Fitting a nanobody to a helical patch of a CarD-like protein

How does a binder grip a surface where oily side chains sit among charged ones? This mostly helical site on a CarD-like protein from Erysipelotrichaceae mixes leucines and aromatic rings with glutamates and lysines. Covering nonpolar surface is generally favorable, but taking water away from a charge has a cost. The structures and outcomes described here are a model's predictions, and none has been checked by experiment.

The target, possibly one domain of the full protein: MISLYKVKDIVVYRRDVCRITGKKRSDFTGEQCYILEPYFPTSGSVSIQVPVSNKAGHIRDLITKEEINQLIIDTPDLETLESKPANMKSQYASLLKGNDISELVRIIKTSYGRNQERLEQHKKLASIDDEYLQIAEKYLYEELSVVLDLSIEDTKEYFEKEVAKLSLE

The starting nanobody: EVQLVESGGRLVRTGGSLRLSCAASGSTEAVDVDGWFRQAPGKEREVVALIYPDSGFAWHADFVKGRFTISRDNAKNTVYLQMNSLKPEDTAVYYCAALKLYFRPSYWGQGTQVTVSS

Predicted structure:
Amino acid sequence: MISLYKVKDIVVYRRDVCRITGKKRSDFTGEQCYILEPYFPTSGSVSIQVPVSNKAGHIRDLITKEEINQLIIDTPDLETLESKPANMKSQYASLLKGNDISELVRIIKTSYGRNQERLEQHKKLASIDDEYLQIAEKYLYEELSVVLDLSIEDTKEYFEKEVAKLSLE
Amino acid sequence: EVQLVESGGRLVRTGGSLRLSCAASGSTEAVDVDGWFRQAPGKEREVVALIYPDSGFAWHADFVKGRFTISRDNAKNTVYLQMNSLKPEDTAVYYCAALKLYFRPSYWGQGTQVTVSS
């Protein structure tokens, strides 16, 4: 089977930016697999083997710069999730399982908006909103930082400023 | 809920200076970004400058860079726009606004007129 990706290619696997470091035949299935390593490793990070066929669709290309610009343009009008305290975790988790980067922005908008409403009402912030905000920001800004060739901090600043400018139009 | 009141707009000569103020009251901790905007007759409203109250980080549009400076006095909940080297094309109604990051602005002032004469 001719593989779509080559060694040293950078891809996204289940929202994580990864580098293809090799190819290996699986001892369990006999299928040719990519060997993926996280681009931003943490303690406990391990390499991942994914079939070259990509039948589950978990591997994709990095977002393009044009797609980043469109994401910025779309952000002020992306719909937030309904604020239903009993099921916020399940709603956030559902969006994370998808492969659409705009769903990360929906998580960010929802959790951030809920935090600001609680502050306006002098209420305690919900830990679930903070947890998913951090997760979604991590995934979003890691991928964007690779494409933009910026630090994570500079990427977040760039995204926020560009979105704020368009939110004001 | 946040209320914004602009002041300081008036007639000035080309090359002159002017300082605009925007006093905020209410639940100001629930907004992330303060901004100055302007709208000239027959044109769309455009962003002039933004400031993040917590960090003090400021951004200015290219067409005012080096001439205008946004700042904030957190103790007074007041945002300022220092306008130097004014040009006739700076003539507009200037609005302040407050927004939650990622959202359209939720709160607007009523505007203050700035007129720059030749």

Numbering runs sequentially along each chain rather than by an antibody scheme. Of the nanobody's three binding loops, CDR3 initially lies against target residues including Lys109 and Tyr112, CDR1 reaches the target's Glu120, and CDR2 meets its Lys161 and Lys165. Each trial edits the running best nanobody and is compared with it. Edits carry forward only when the variant ranks higher.

Problem: What do F57N in CDR2 and K100E and Y102D in CDR3 do together?

Solution: The variant ranks lower. Binder Phe57 rests against target Lys161, binder Lys100 against target Gln116, and binder Tyr102 in a pocket lined by target residues including Ile108, Tyr112 and Phe159. The variant cannot be placed reliably. Putting a charge in that largely nonpolar pocket is plausibly costly, though any of the edits could contribute.

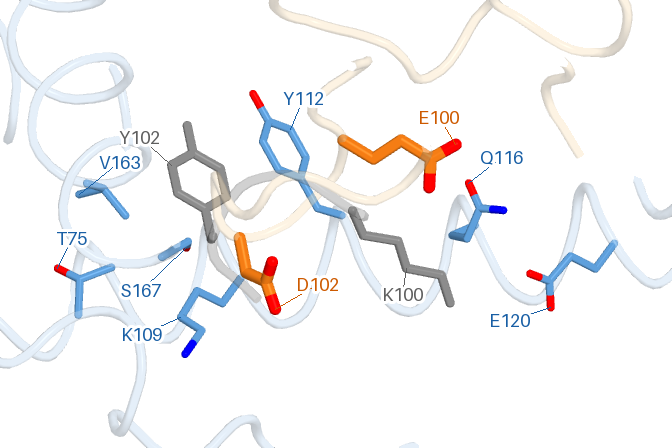
Y102D and K100E, with old side chains in gray, new ones in orange, and target residues including Lys109, Tyr112 and Gln116 in blue. Throughout, dashed lines are the polar contacts of just the one model drawn; the text goes by what most predictions agree on, which may be fewer bonds.

Problem: How does the starting design respond to E29S and D32N in CDR1, plus F103T in CDR3?

Solution: It is expected to become a weaker binder. Binder Glu29 only grazes the target, but Asp32 hydrogen-bonds to target Tyr112, and binder Phe103 covers target Thr80, Lys109 and Gly113. The new pose is uncertain, so lost ring coverage and altered hydrogen bonding are only candidate explanations.

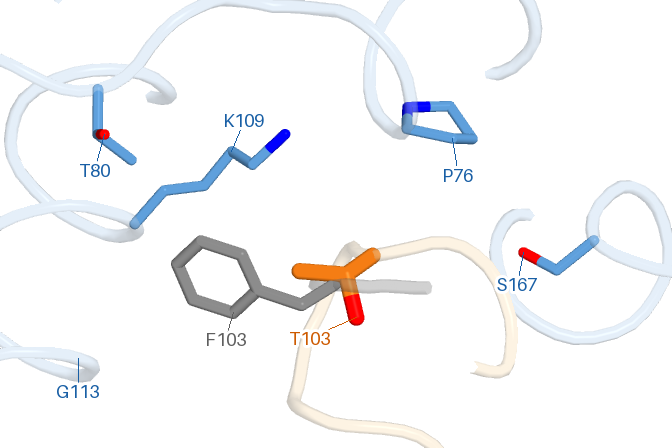
F103T beside target Thr80, Lys109 and Gly113.

Problem: What happens when Y52F removes a hydroxyl from CDR2?

Solution: The design ranks far higher and becomes the running best. Binder Tyr52 hardly reaches target Glu160 and Lys161, whereas Phe52 settles against both. These charged residues have nonpolar stems, which a plain ring can probably cover without having to accommodate a hydroxyl. The gain comes despite a lost hydrogen bond from binder Glu1's backbone to target Glu120.

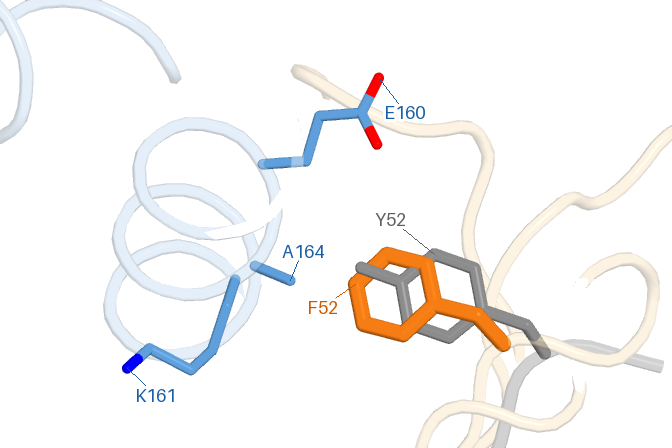
Y52F beside target Glu160, Lys161 and Ala164.

Problem: What if G35N in CDR1 accompanies F52Y?

Solution: The pair is predicted to diminish binding sharply. Binder Asn35 gains contact with target Leu168, while binder Tyr52 trades ring packing for a hydrogen bond to the backbone of target Glu160. Binder Lys100 also leaves target Gln116. The previous trial casts suspicion on the hydroxyl, although Asn35 may share the blame.

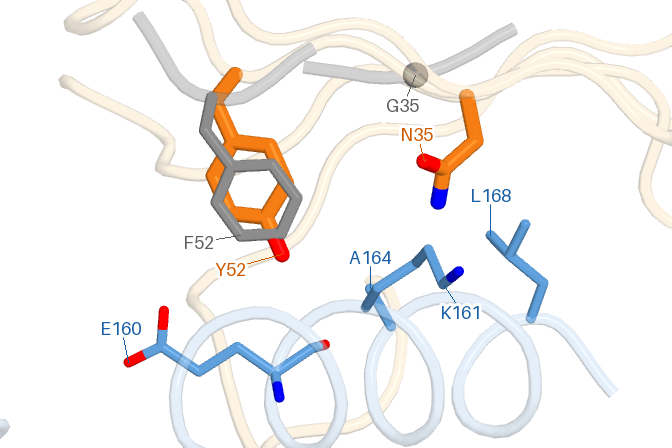
F52Y and G35N with target Glu160, Lys161 and Leu168.

Problem: How do the neighboring CDR3 edits L101H and Y102I fare?

Solution: They rank far lower. In the running best, Leu101 lies against target Tyr112 and Glu160, while binder Tyr102 fills its pocket and hydrogen-bonds to target Tyr141. No dependable arrangement emerges for the variant. Histidine's polarity and isoleucine's shorter, branched shape could each spoil the fit.

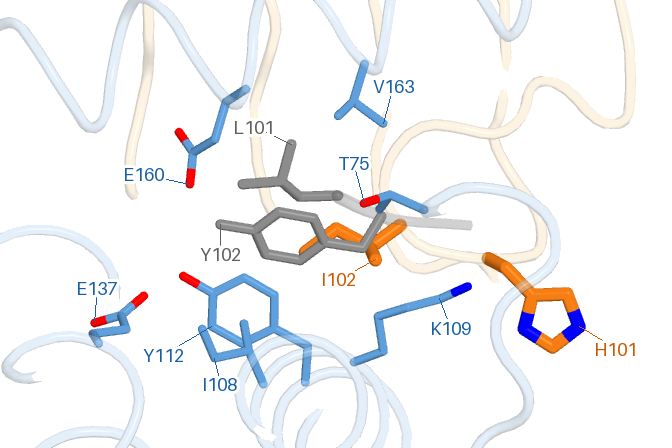
Y102I and L101H among target Ile108, Tyr112 and Glu160.

Problem: What follows from S27G in CDR1 with L99H in CDR3?

Solution: This is expected to be a much weaker binder. Binder Gly27 gives up serine's contact with target Glu120. Binder Leu99 rests on target Leu168, but its replacement merely brushes target Ala164. The nanobody's Val47 and Phe103 lose contacts too, suggesting a disturbance that spreads beyond the edited positions.

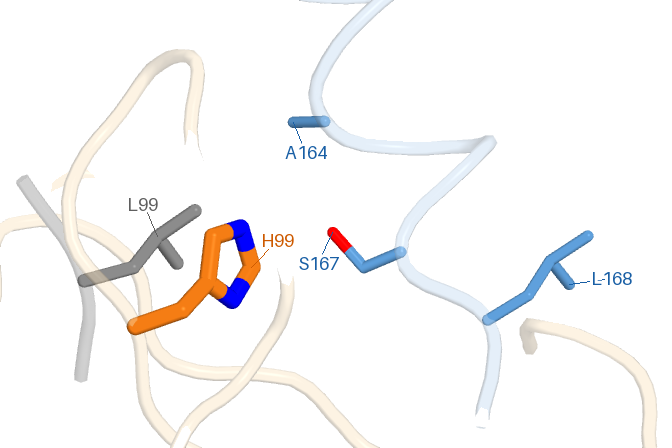
L99H near target Ala164, Ser167 and Leu168.

Problem: Where do V31H in CDR1 and Y102F in CDR3 leave the design?

Solution: It ranks higher, and both edits join the running best. Binder Phe102 loses the hydrogen bond to target Tyr141 but keeps the pocket and adds target Val105 and Val163 to its contacts. Binder residue 31 only skims target Gln116, before and after. Fuller nonpolar packing is a reasonable explanation, but neither edit is tested alone.

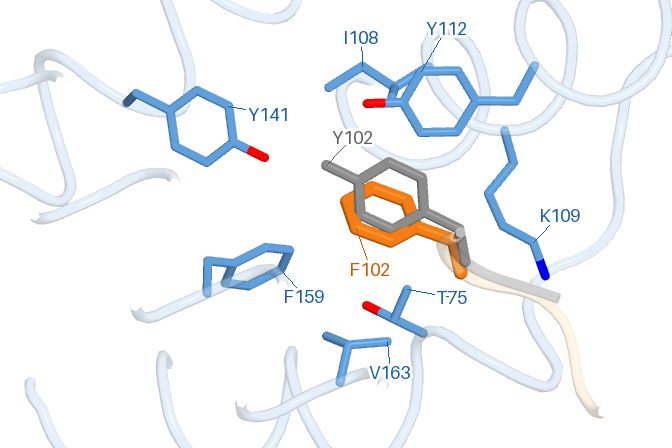
Y102F among target Ile108, Tyr112, Tyr141 and Val163.

Problem: What comes of combining W59D in CDR2 with L99A and F102Y in CDR3?

Solution: The combination is predicted to boost binding and becomes the running best. Binder Trp59 leans on target Lys161 and Lys165, whereas Asp59 forms a salt bridge with that same Lys161. Binder residue 99, now alanine, shifts from target Ala164 to Ser167 and Leu168. The restored Tyr102 touches less of its pocket but adds a backbone hydrogen bond to target Ser167.

Elsewhere, binder Asp32 picks up a hydrogen bond to target Tyr112, as in the starting design, and binder Val33 meets target Ala164. Charge pairing and reduced bulk may both help, but the credit belongs to the set.

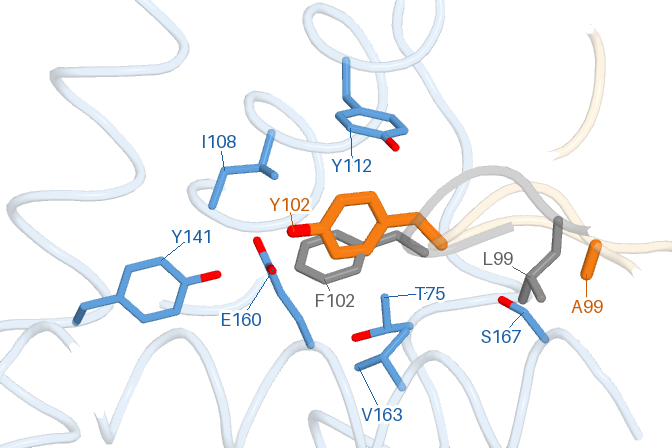
F102Y and L99A with target Tyr112, Val163 and Ser167.

Problem: What does Y102V do by itself?

Solution: The variant ranks far lower. Binder Tyr102 spans target Thr75, Ile108, Lys109, Tyr112 and Val163, and with valine the model finds no convincing placement. Valine is nonpolar but probably too short to fill the space that a ring occupies.

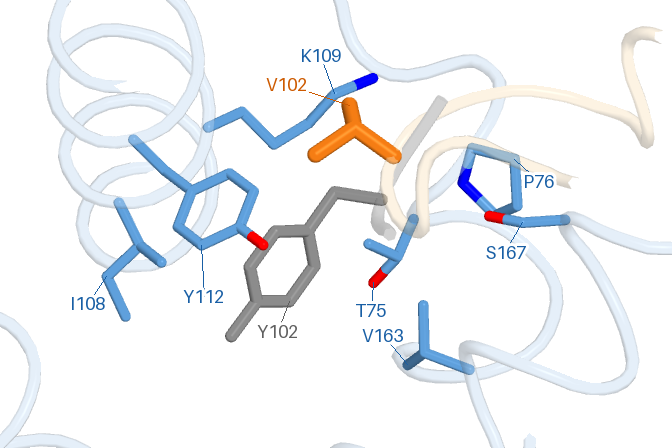
Y102V laid onto the earlier design's pose, near target Ile108, Tyr112 and Val163.

Problem: How does E29Q in CDR1 combine with F57G in CDR2?

Solution: The result is expected to be a weaker binder. Binder residue 29 stays at the fringe, near target Glu120. Binder Phe57 covers target Glu157 and Lys161, while glycine has no side chain to do so, and the nanobody's Leu101 and Trp108 also lose contacts. The missing ring is a plausible cause, though it is not isolated.

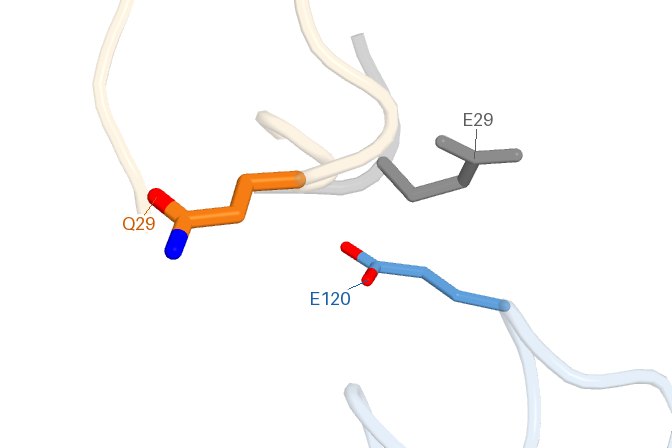
E29Q near target Glu120, with the old binder laid onto the new pose.

Problem: What is the effect of F52R in CDR2 with Y102T and P105Y in CDR3?

Solution: Predicted binding diminishes greatly. The edits remove both the binder ring lying over target Glu160, Lys161 and Ala164 and the ring in the pocket. Binder Pro105 has no lasting target contact, though it may shape the loop. Without a trustworthy pose, the new side chains' roles remain unknown.

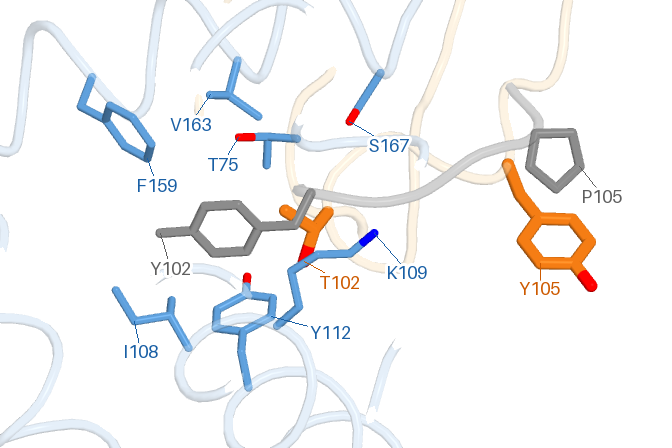
Y102T and P105Y laid onto the earlier design's pose, with target Lys109, Tyr112 and Phe159.

Problem: How does the design take F52Y together with L101M?

Solution: It ranks far lower. Binder Tyr52 keeps target Lys161 and Ala164 but loses Glu160, and binder Met101 keeps leucine's partners except target Val163. The hydroxyl is again suspect, and flexible methionine may fit less snugly than branched leucine. Even chemically mild swaps can matter.

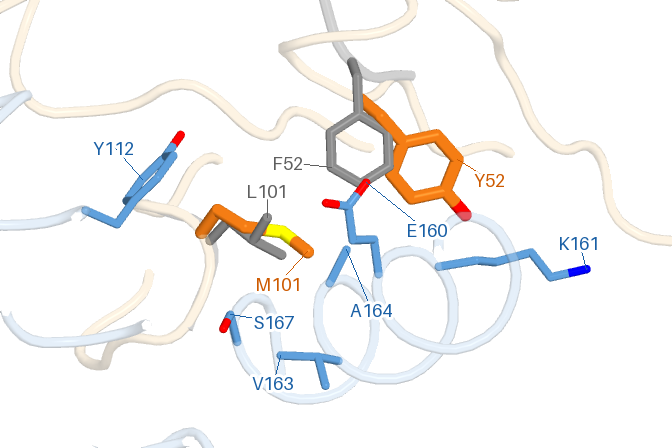
L101M and F52Y beside target Glu160, Lys161 and Val163.

Problem: What about D32S in CDR1 with L101P in CDR3?

Solution: A much weaker binder is expected. Binder Ser32 loses aspartate's hydrogen bond to target Tyr112. Binder Pro101 still touches that tyrosine but lets go of target Glu160, Val163 and Ala164, perhaps because its ring is compact and restricts the backbone. New contacts, including a salt bridge from binder Asp54 to target Lys156, do not compensate.

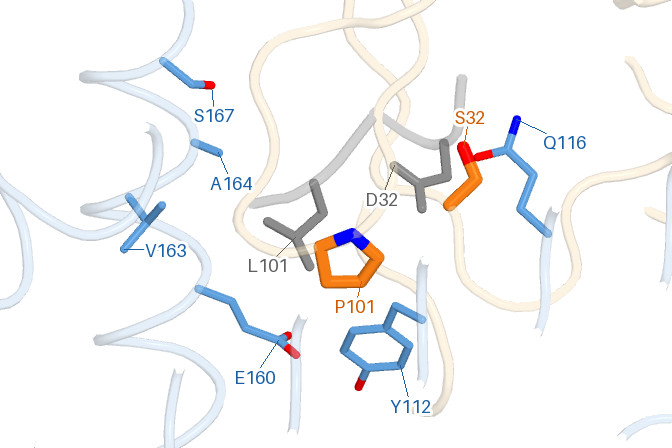
L101P and D32S near target Tyr112, Glu160 and Val163.

Problem: What does Y102L do as a single edit?

Solution: It is predicted to diminish binding substantially. Binder Leu102 stays in the pocket and reaches target Phe159 and Glu160, but loses target Ile108 and the backbone hydrogen bonds to Lys109 and Ser167. Binder Asp32 also parts from target Tyr112. A flat ring seems to seat the loop in a way that nonpolar bulk alone does not.

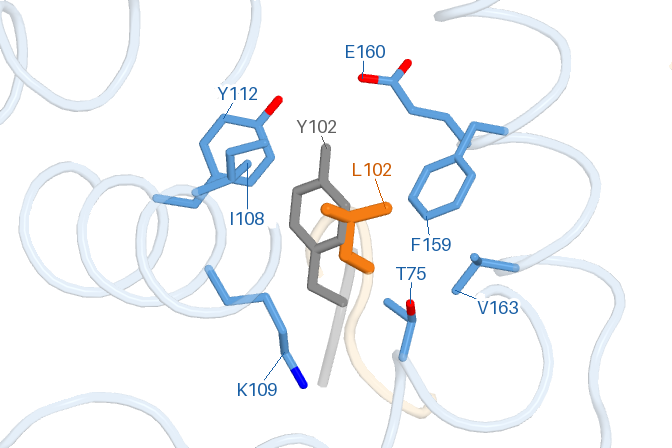
Y102L among target Ile108, Lys109, Tyr112 and Phe159.

Problem: What happens with V33W in CDR1 and L101N in CDR3?

Solution: The variant is expected to be a far weaker binder. Binder Val33 sits against target Ala164 and Leu168, and binder Leu101 against target Tyr112, Glu160, Val163 and Ala164. The edited nanobody has no well-defined position on the target. Tryptophan may crowd a space suited to valine, and polar asparagine may be a poor substitute for leucine.

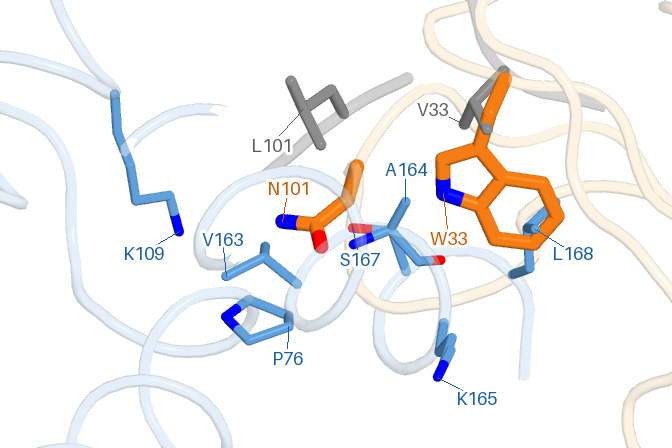
L101N and V33W laid onto the earlier design's pose, near target Val163, Ala164 and Leu168.

Problem: How do G35D, L50Q and L101V, one in each loop, work together?

Solution: The variant ranks far lower. Binder Asp35 presses on target Leu168, which glycine only grazes. Binder Gln50 keeps leucine's contact with target Lys165, adds Leu168 and hydrogen-bonds to the backbone of target Ala164. Binder Val101, however, retains only target Glu160, and binder Val33 loses its packing. A shorter side chain at 101 and polar groups against a leucine may outweigh the added contacts.

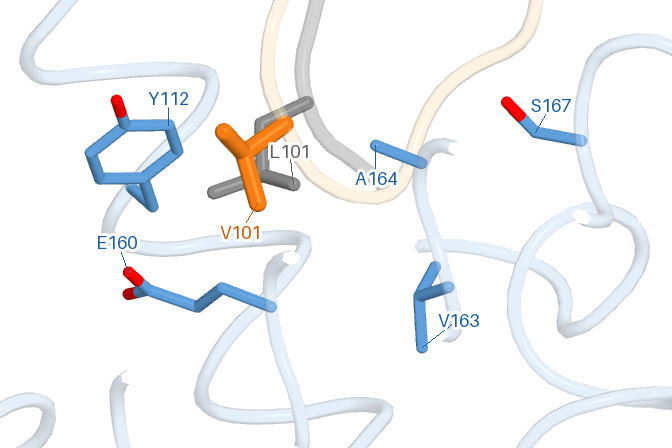
L101V beside target Tyr112, Glu160, Val163 and Ala164.

The overall best comes from the eighth trial. It carries V31H, Y52F, W59D and L99A, ranks far higher than the start, and has a confidently predicted interface.

The final nanobody: EVQLVESGGRLVRTGGSLRLSCAASGSTEAHDVDGWFRQAPGKEREVVALIFPDSGFADHADFVKGRFTISRDNAKNTVYLQMNSLKPEDTAVYYCAAAKLYFRPSYWGQGTQVTVSS

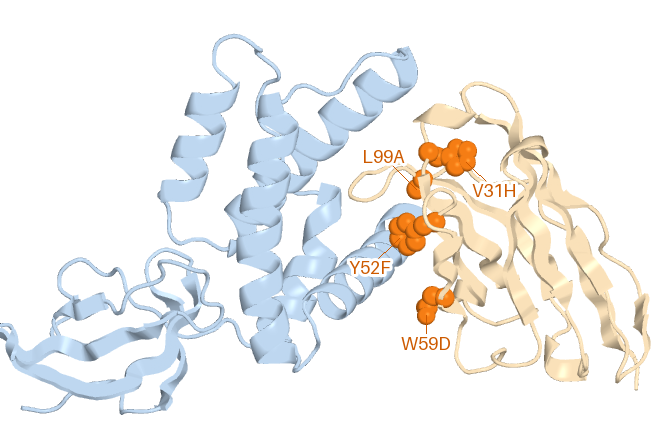
The whole final complex, with the target in pale blue, the binder in pale orange, and side chains that differ from the start as orange spheres.

For this target, the predictions favor an aromatic ring at binder position 102, in the pocket by target Ile108, Lys109 and Tyr112. Tyrosine and phenylalanine both appear in improved designs, while valine and leucine each rank far lower as single edits. The other clear preference is phenylalanine over tyrosine at binder position 52, against target Glu160 and Lys161.

The remaining evidence comes from combined edits and is less certain. It favors keeping binder Leu101 between target Tyr112 and Val163, the rings of binder Phe57 and Phe103, and binder Asp32 as a hydrogen-bond partner for target Tyr112. A small side chain at binder position 99 and an acid at 59, facing target Lys161, also appear to suit the site. The predictions argue against polar groups at binder position 35 beside target Leu168, against replacing binder Leu101, and most clearly against losing the ring at 102 or adding a hydroxyl to the ring at 52.